The starting design is an antibody Fv that sits against helices of a DUF2018 family protein from Campylobacterales, using loops from both its heavy chain (HC) and light chain (LC). All structures and binding effects here are inferred by computation, not observed in experiments.

Target: MSELQYLPLLNVEYFKAFNNTENIEIQNAVKISLMMVKGFREILDELNFDEEKLRTLQFNLDDNYEVVEEIFKTMNESEIKKNLDDLLTQMVKLEMEIGDLILEHRHAS

Starting design: VH: EVQLVESGGGVVQPGGSLRLSCAASGFTFSSYDMHWVRQAPGKGLEWVSVIYSNVDQSYYADSVKGRFSISRDDSKNSLYLQMNSLRTEDTALYYCAKDIDVEEITYSYDYGTFDVWGQGTTVTVSS VL: QSVLTQPPSASGTPGQRVTISCSGSSSNFIFGGINWYQQLPGTAPKLLIYSNNKRPSGVPDRFSGSKSGTSASLAISGLQSEDEADYYCAAAKFAPKAVFGGGTKLTVL

Predicted complex (target, then binder):
Amino acid sequence: MSELQYLPLLNVEYFKAFNNTENIEIQNAVKISLMMVKGFREILDELNFDEEKLRTLQFNLDDNYEVVEEIFKTMNESEIKKNLDDLLTQMVKLEMEIGDLILEHRHAS
Amino acid sequence: EVQLVESGGGVVQPGGSLRLSCAASGFTFSSYDMHWVRQAPGKGLEWVSVIYSNVDQSYYADSVKGRFSISRDDSKNSLYLQMNSLRTEDTALYYCAKDIDVEEITYSYDYGTFDVWGQGTTVTVSS
Amino acid sequence: QSVLTQPPSASGTPGQRVTISCSGSSSNFIFGGINWYQQLPGTAPKLLIYSNNKRPSGVPDRFSGSKSGTSASLAISGLQSEDEADYYCAAAKFAPKAVFGGGTKLTVL
């Protein structure tokens, strides 16, 4: 089972569906994405991913980051924009933690 | 004396194809992530692609995704770039570059550090 | 949009200290490492600084790097005529996107 199936909001196709919308649905989706990213960060070490899975997750995060950032740049100040900013920050932190795990695997070899 | 030597550049019409090669020597090629970086005439550096040493994975800049294919043959100490559907904006000097030794880095953000470069091979795409 | 912004040119006289700036606006810049490459006329780039402020073996200590917030800096003290080159900053990121600044042409007067 791919652990990436548990983070559907990190799929670039999913975020493209929210492009150029500021309705209540995107506000809810951003909050759910924040919860999922934060939750995944907290258990990432316990999932015992190999390097291939870690890199796949890292690239999916980067693709999603670009889409979310484009949405963020187009928004006026709002609670949604603040939540998107927090999401962007948490995605970068998760990407770095994934990178640290890959580095640990390579040093241990 | 670590060395990277690119070859396979040339002149080709838009829509054409070229295959670049990079011969590596002086280090254990199979242990390192390898990259292609290009430089258009009178312009700056643009990262093109990476192929990893530990996994069968490769990644590409958006500008070349779907058109270029990076590969390696560790038994020949060689890196390749297959370029298809070439466009005039692909005109550039193409460099082969070695990622830094993992023993020289402490943090994940030091990956993507190119400590050895070849001299490049020229690709010209024109009518 | 370009992630990394550099001045197109800089100049100094032999013996002076010159700085070259590199700025970025994204979370990736804030959390990522910055590399500097030197490209002498007609030659391939050479790694000069990595991880914001580390020098590879063989690079003189008159080259130094720093990063603060949205800005990174390459400093060259004791400027010499052979330092005349193009200088590129790059974001060293664990995900696949190495991103370069536009480059700075340094002229030694």
């Amino acid at each position: 089972m791919s652990e990436l199936q548990y983070l559907p909001l990190l799929n670039v196709e999913y975020f493209k569906a929210f492009n150029n919308t500021e309705n209540i649905e995107i506000q809810n989706a951003v909050k759910i994405s924040l919860m999922m990213v934060k939750g995944f960060r907290e258990i990432l070490d316990e999932l015992n991913f190999d390097e291939e899975k870690l890199r796949t997750l890292q690239f999916n995060l980067d693709d999603n980051y670009e889409v979310v950032e484009e949405i963020f740049k187009t928004m006026n100040e709002s609670e949604i924009k603040k939540n998107l900013d927090d999401l962007l920050t948490q995605m970068v932190k998760l990407e770095m933690e994934i990178g640290d795990l890959i580095l640990e695997h390579r040093h241990a070899s | 004396e670590v060395q990277l030597v690119e070859s396979g550049g040339g002149v080709v019409q838009p829509g054409g194809s070229l295959r670049l090669s990079c011969a590596a020597s002086g280090f254990t090629f199979s242990s390192y992530d390898m990259h292609w970086v290009r430089q258009a005439p009178g312009k700056g550096l643009e990262w093109v692609s990476v192929i990893y040493s530990n996994v069968d994975q490769s990644y590409y800049a958006d500008s070349v995704k779907g058109r270029f294919s990076i590969s390696r043959d560790d038994s020949k100490n060689s890196l390749y770039l297959q370029m298809n559907s070439l466009r005039t904006e692909d005109t550039a000097l193409y460099y082969c570059a070695k990622d830094i030794d993992v023993e020289e880095i402490t943090y994940s953000y030091d990956y993507g550090t190119f400590d050895v470069w070849g001299q490049g091979t020229t690709v010209t795409v024109s009518s | 949009q370009s992630v990394l912004t550099q001045p197109p040119s800089a100049s100094g006289t032999p013996g002076q200290r010159v700085t070259i700036s590199c700025s970025g606006s994204s979370s990736n810049f804030i959390f990522g490492g910055i590399n500097w490459y030197q490209q002498l006329p007609g030659t391939a780039p050479k790694l000069l600084i990595y991880s914001n402020n580390k020098r590879p073996s063989g690079v003189p200590d008159r080259f130094s790097g720093s990063k603060s917030g949205t800005s990174a800096s390459l400093a060259i003290s004791g400027l010499q005529s052979e330092d005349e080159a193009d200088y590129y900053c790059a974001a060293a990121k664990f995900a696949p996107k190495a991103v370069f600044g536009g480059g700075t042409k340094l002229t030694v007067l």

Numbering is sequential along each chain. Binder residues carry HC or LC, and residues without a prefix are the target's.

CDR-H2 lies over E51, E52, R55, T56 and F59, while CDR-H3 covers G99, D100, L103, R106 and H107. HC D33 forms a salt bridge with R106. CDR-L1 rests on V92, K93 and M96, and CDR-L3 meets Q58 and F59 and pairs its lysines with D62 and E66. Each mutant is built on and compared with the best so far, the working design.

The first mutant is HC Y109V + LC S26Y + LC N28Y. The original residues only graze the target: HC Y109 at M96, LC S26 at Y65 and E69, and LC N28 at Y65 and V92. Predicted binding is reduced, so the starting design stays. The replacements also make only glancing contacts, with LC Y28 now near E66, so the tyrosines seem to add bulk without useful packing.

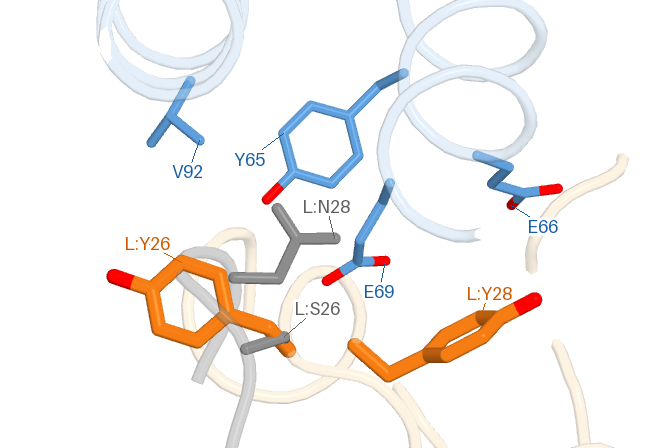
LC S26Y + LC N28Y near Y65, E66, E69 and V92, with old side chains gray, new ones orange and target residues blue. In every panel, a dashed line is a polar contact in that particular model; only those that persist from model to model count as bonds in the text.

HC D33N + HC Y111W changes the aspartate paired with R106 and the tyrosine lying against L103 and R106. This mutant is predicted to bind far worse and has no reliable pose. Asparagine cannot keep the salt bridge, which is a plausible cause, though the two substitutions are not separated here.

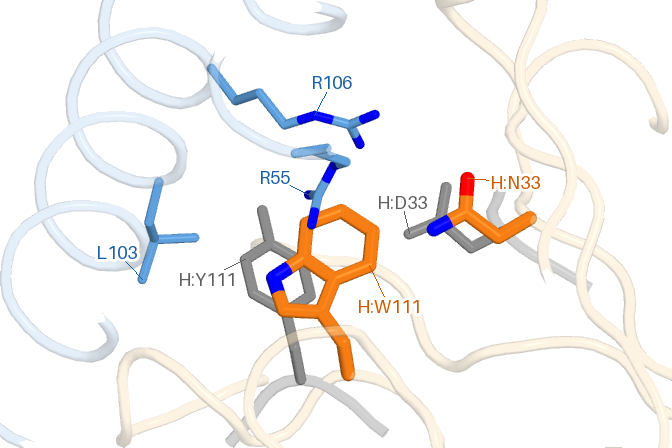
HC D33N + HC Y111W with R55, L103 and R106.

HC I105L + LC S27G alters an isoleucine resting on L103 and a serine against V92. It is far inferior by the score, and its placement on the target is uncertain. Different side-chain branching or a looser CDR-L1 could be responsible, but there are no contacts to check.

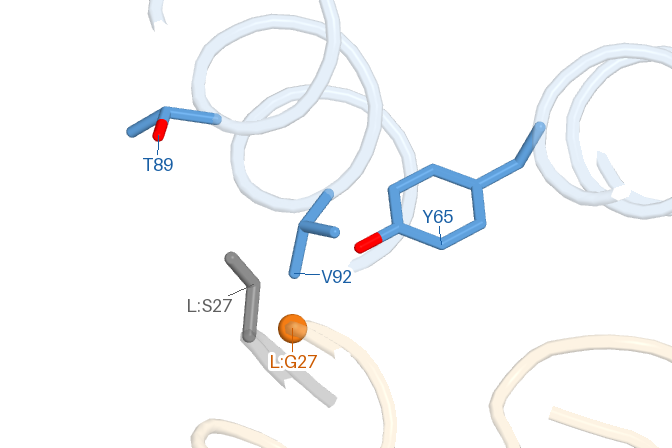
LC S27G beside Y65, T89 and V92.

In HC T106V + LC K97N, the original threonine brushes L103 and the lysine forms a salt bridge with E66. Predicted binding is greatly reduced, with no dependable bound arrangement. Removing a positive charge beside an acidic patch may be the cost.

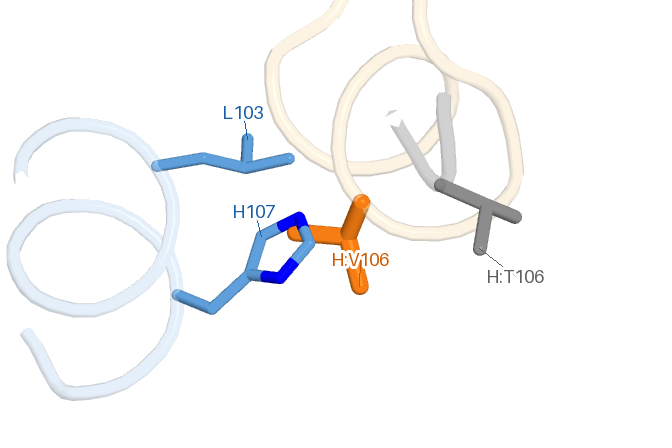
HC T106V near L103 and H107.

HC Y59E + LC F94R replaces a tyrosine packed against F59 and a phenylalanine lightly touching R55, Q58 and G99. The pair is predicted to bind much worse, and no convincing pose emerges. Both substitutions trade a ring for a charge, which is probably expensive to bury here.

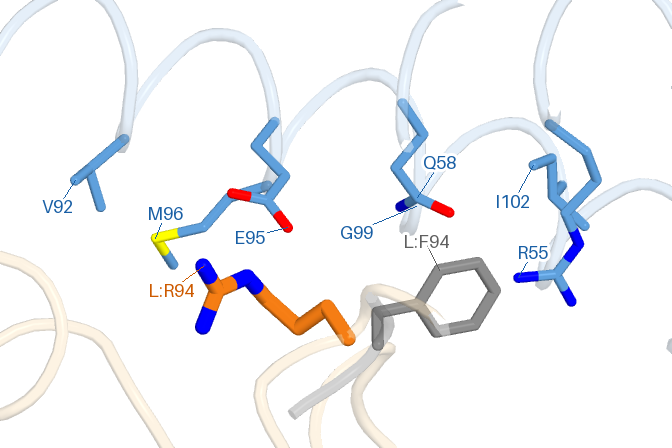
LC F94R among R55, Q58, V92, E95, M96, G99 and I102.

HC S53R + HC N54T changes a serine at the edge of R106 and an asparagine hydrogen-bonded to E51. By the score it is far inferior. The complex cannot be modelled with confidence, so repulsion between the new arginine and R106, or loss of the E51 bond, remains a guess.

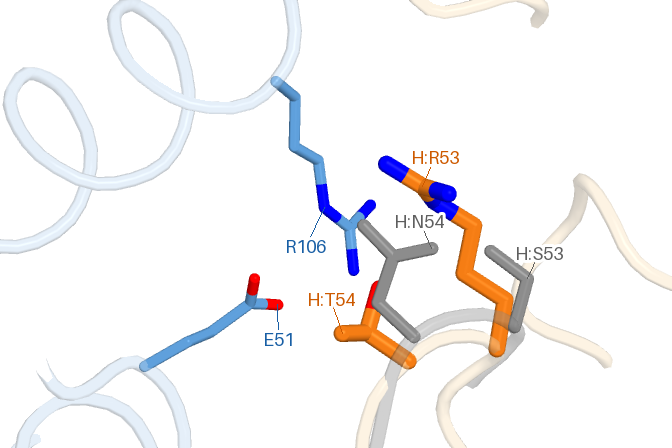
HC S53R + HC N54T with E51 and R106.

HC Y111W + LC G32K combines the tyrosine on L103 and R106 with a glycine that has no consistent target contact. Predicted binding is improved, and this becomes the working design. HC W111 keeps both contacts and also reaches I102, while HC N54 gains packing against R106. LC K32 finds no steady partner in this model. The larger ring probably covers the hydrophobic patch more fully, although the lysine may contribute. Since tryptophan is acceptable here, suspicion for its earlier failure falls on HC D33N.

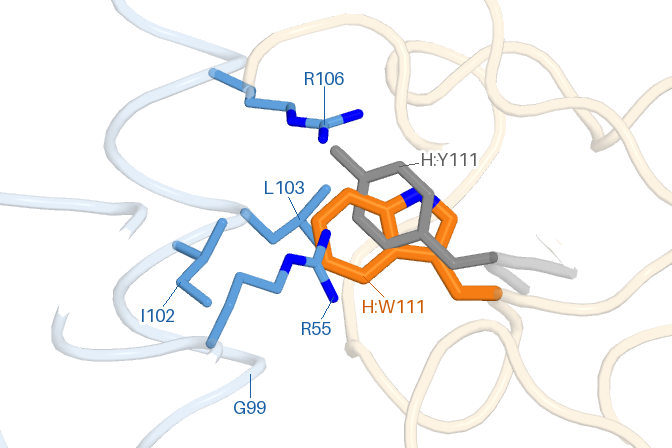
HC Y111W with R55, G99, I102, L103 and R106.

Next is HC V102D + HC W111G + LC F31R. The valine touches L103, R106 and H107, with a backbone hydrogen bond to H107. The tryptophan covers I102, L103 and R106, and the phenylalanine lies on T89, K93 and M96. Predicted binding is sharply reduced. HC D102 retains only packing on H107, HC G111 loses steady contact, and LC R31 meets just V92. HC I105 and HC S108 also lose contacts, suggesting that stripping out nonpolar surface loosens the surrounding loop.

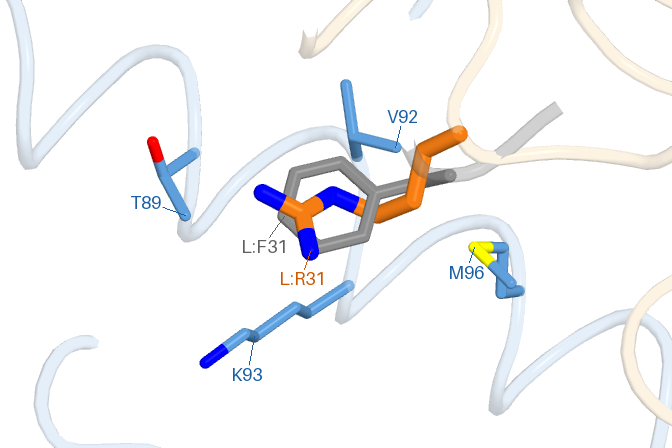
LC F31R beside T89, V92, K93 and M96.

HC Y109S + LC P96N replaces a tyrosine that now rests on M96 and a proline that skims R55. The mutant is predicted to bind better, and both substitutions carry forward. LC N96 hydrogen-bonds to R55, while HC S109 only brushes M96. Elsewhere, HC D33 adds a salt bridge with R55, HC S53 bonds to R106, and HC Y59 bonds to D63. A fuller polar network around R55 may outweigh the lost packing.

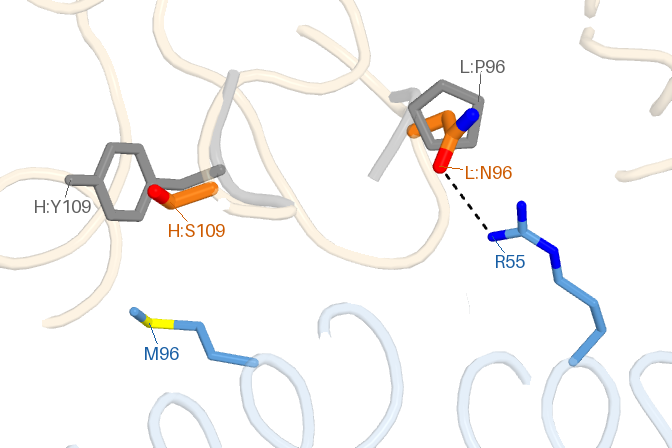
HC Y109S + LC P96N with M96 and R55.

HC D33N + LC A95S alters the aspartate now bridging R55 and R106, and an alanine that fits against Q58 and F59 with its backbone bonded to E95. It is far inferior by the score and yields no trustworthy pose. Neutralizing the partner of both arginines is a likely cause, though the serine may also hurt.

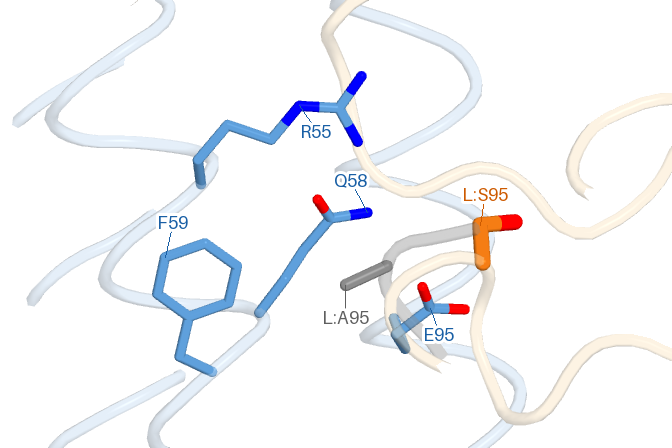
LC A95S near R55, Q58, F59 and E95.

HC Y107S + LC A92G trims a tyrosine grazing D100 and L103 and an alanine with no steady contact. Predicted binding is essentially unchanged, and the working design is kept. HC S107 lightly touches M96, D100 and L103, LC G92 stays out of contact, and the HC S53 bond to R106 disappears. That tyrosine ring appears to contribute little.

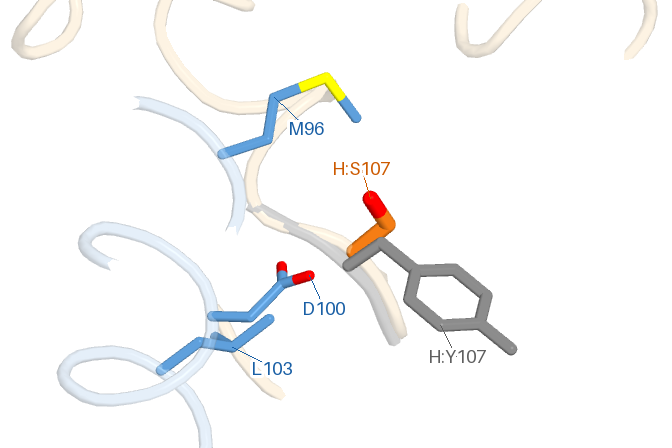
HC Y107S beside M96, D100 and L103.

LC A92G + LC A95S changes that same noncontacting alanine along with the one against Q58, F59 and E95. This combination is predicted to bind worse. LC S95 keeps the packing and bonds to D62, but loses the backbone bond to E95. CDR-L1 gains hydrogen bonds to D85, L88 and T89, while the HC loses its salt bridge to R55 and hydrogen bonds to R106 and D62. The new bonds apparently fail to repay the ones they displace.

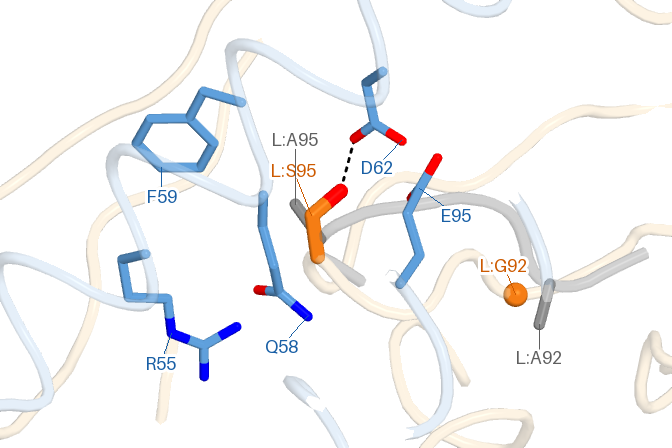
LC A92G + LC A95S with R55, Q58, F59, D62 and E95.

In HC S108D + LC F94T, the original serine sits tight against G99 and D100, bonding to D100 and the M96 backbone. The phenylalanine now nestles among L61, D62, Y65, V92 and E95. Predicted binding is greatly reduced. The pose shifts, leaving HC D108 just touching D100 and LC T94 just touching E95, and the salt bridge to R55 is lost. Aspartate probably repels D100, while threonine is likely too small to replace the ring.

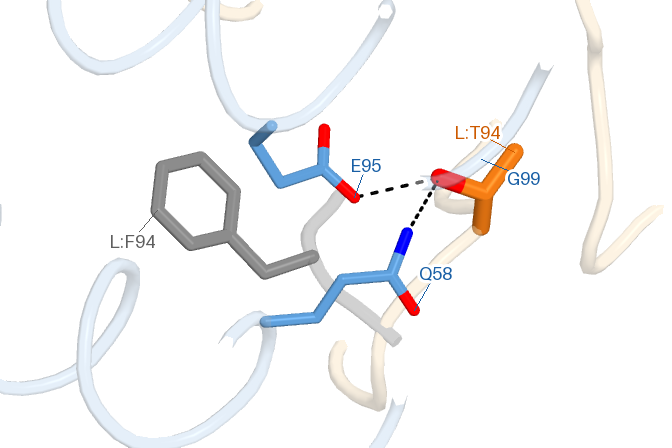
LC F94T near Q58, E95 and G99.

HC D33G + LC S27G removes the carboxylate paired with R55 and R106 and a hydroxyl now bonded to T89. The mutant is predicted to bind far worse and cannot be placed reliably. Both positions have appeared in earlier losses, and either the missing interactions or glycine's flexibility could explain this one.

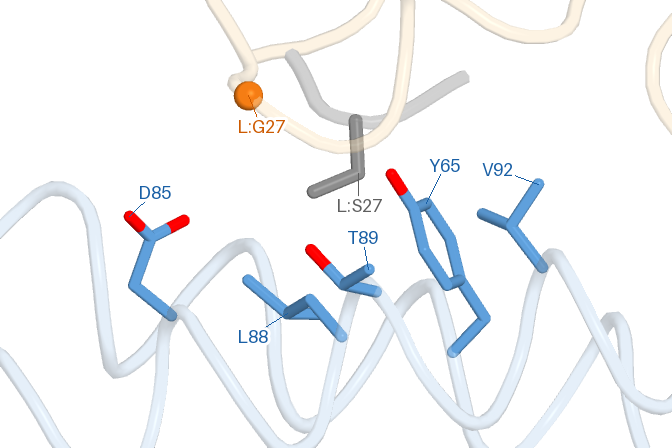
LC S27G with Y65, D85, L88, T89 and V92.

HC Y59L + HC D99E + LC I34V changes a tyrosine that packs against F59 and D62 and hydrogen-bonds to D62, D63 and the F59 backbone. The other two residues have no consistent target contact. The result is superior by the score and becomes the working design. HC L59 keeps only the F59 packing, and HC E99 and LC V34 remain out of contact. HC N54 regains its bond to E51, while HC S53 and HC W111 lose contacts with R106, as does HC Q57 with R55. These contacts do not explain the gain, which may come from adjustments within the Fv. Leucine does preserve a nonpolar partner for F59, which the earlier glutamate would not.

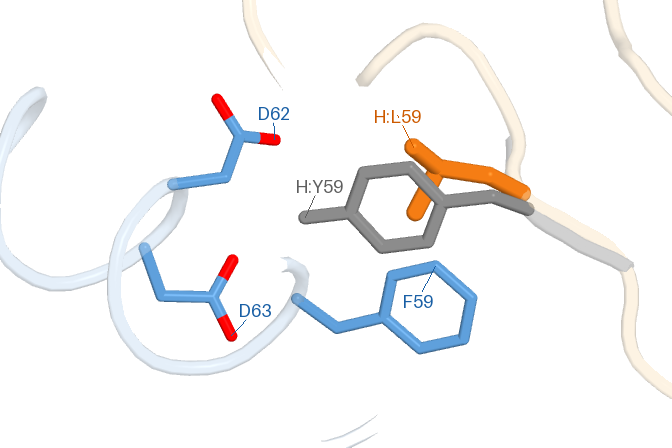
HC Y59L beside F59, D62 and D63.

HC S53G + HC Y107D alters two light contacts, the serine's with R106 and the tyrosine's with D100 and L103. Predicted binding is reduced, so neither is kept. HC G53 makes a backbone bond to R106, and some packing is gained on R55, L88 and R106. However, HC N54 loses E51, HC S108 loses its bond to the D100 backbone, and HC W111 leaves G99. Since serine was tolerated at HC 107, a negative charge near D100 is a likelier problem than the missing ring.

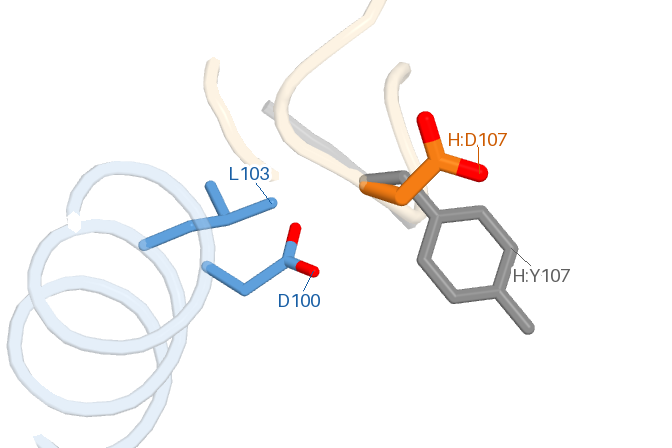
HC Y107D near D100 and L103.

The best design overall is therefore HC Y59L + HC D99E + HC Y109S + HC Y111W + LC G32K + LC I34V + LC P96N. It is predicted to bind far better than the start, with a confidently modelled interface in which LC K32 now forms a salt bridge with E95 and rests on M96.

Final design: VH: EVQLVESGGGVVQPGGSLRLSCAASGFTFSSYDMHWVRQAPGKGLEWVSVIYSNVDQSLYADSVKGRFSISRDDSKNSLYLQMNSLRTEDTALYYCAKEIDVEEITYSSDWGTFDVWGQGTTVTVSS VL: QSVLTQPPSASGTPGQRVTISCSGSSSNFIFKGVNWYQQLPGTAPKLLIYSNNKRPSGVPDRFSGSKSGTSASLAISGLQSEDEADYYCAAAKFANKAVFGGGTKLTVL

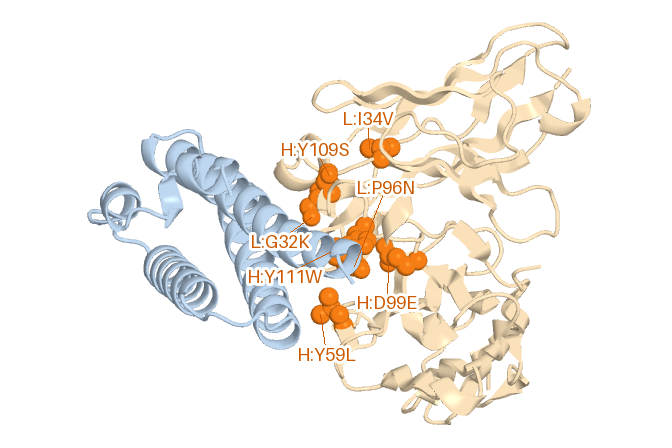
The whole final complex, with the target pale blue, the binder pale orange and side chains that differ from the start as orange spheres.

For this target, the predictions favor an acid at HC 33 to pair with R55 and R106, supported by a hydrogen-bonding asparagine at LC 96. They favor nonpolar cover for the G99, I102 and L103 patch from HC V102, HC I105 and HC W111, with a small hydroxyl at HC 108 beside D100. Around F59, the preferred partners are HC Y52, a hydrophobic side chain at HC 59 and the small LC A95. The surface around V92 suits aromatic rings at LC 31 and LC 94, flanked by LC S27 on T89 and lysines facing E95 and D62.

Because substitutions came in groups, these individual preferences remain inferences. The predictions argue against neutralizing HC D33, placing acids near D100, putting glycine at LC 27, or exchanging packed hydrophobic residues for charged or much smaller ones at the positions above. Extra hydrogen bonds do not appear to help when they come at the expense of the network around R55.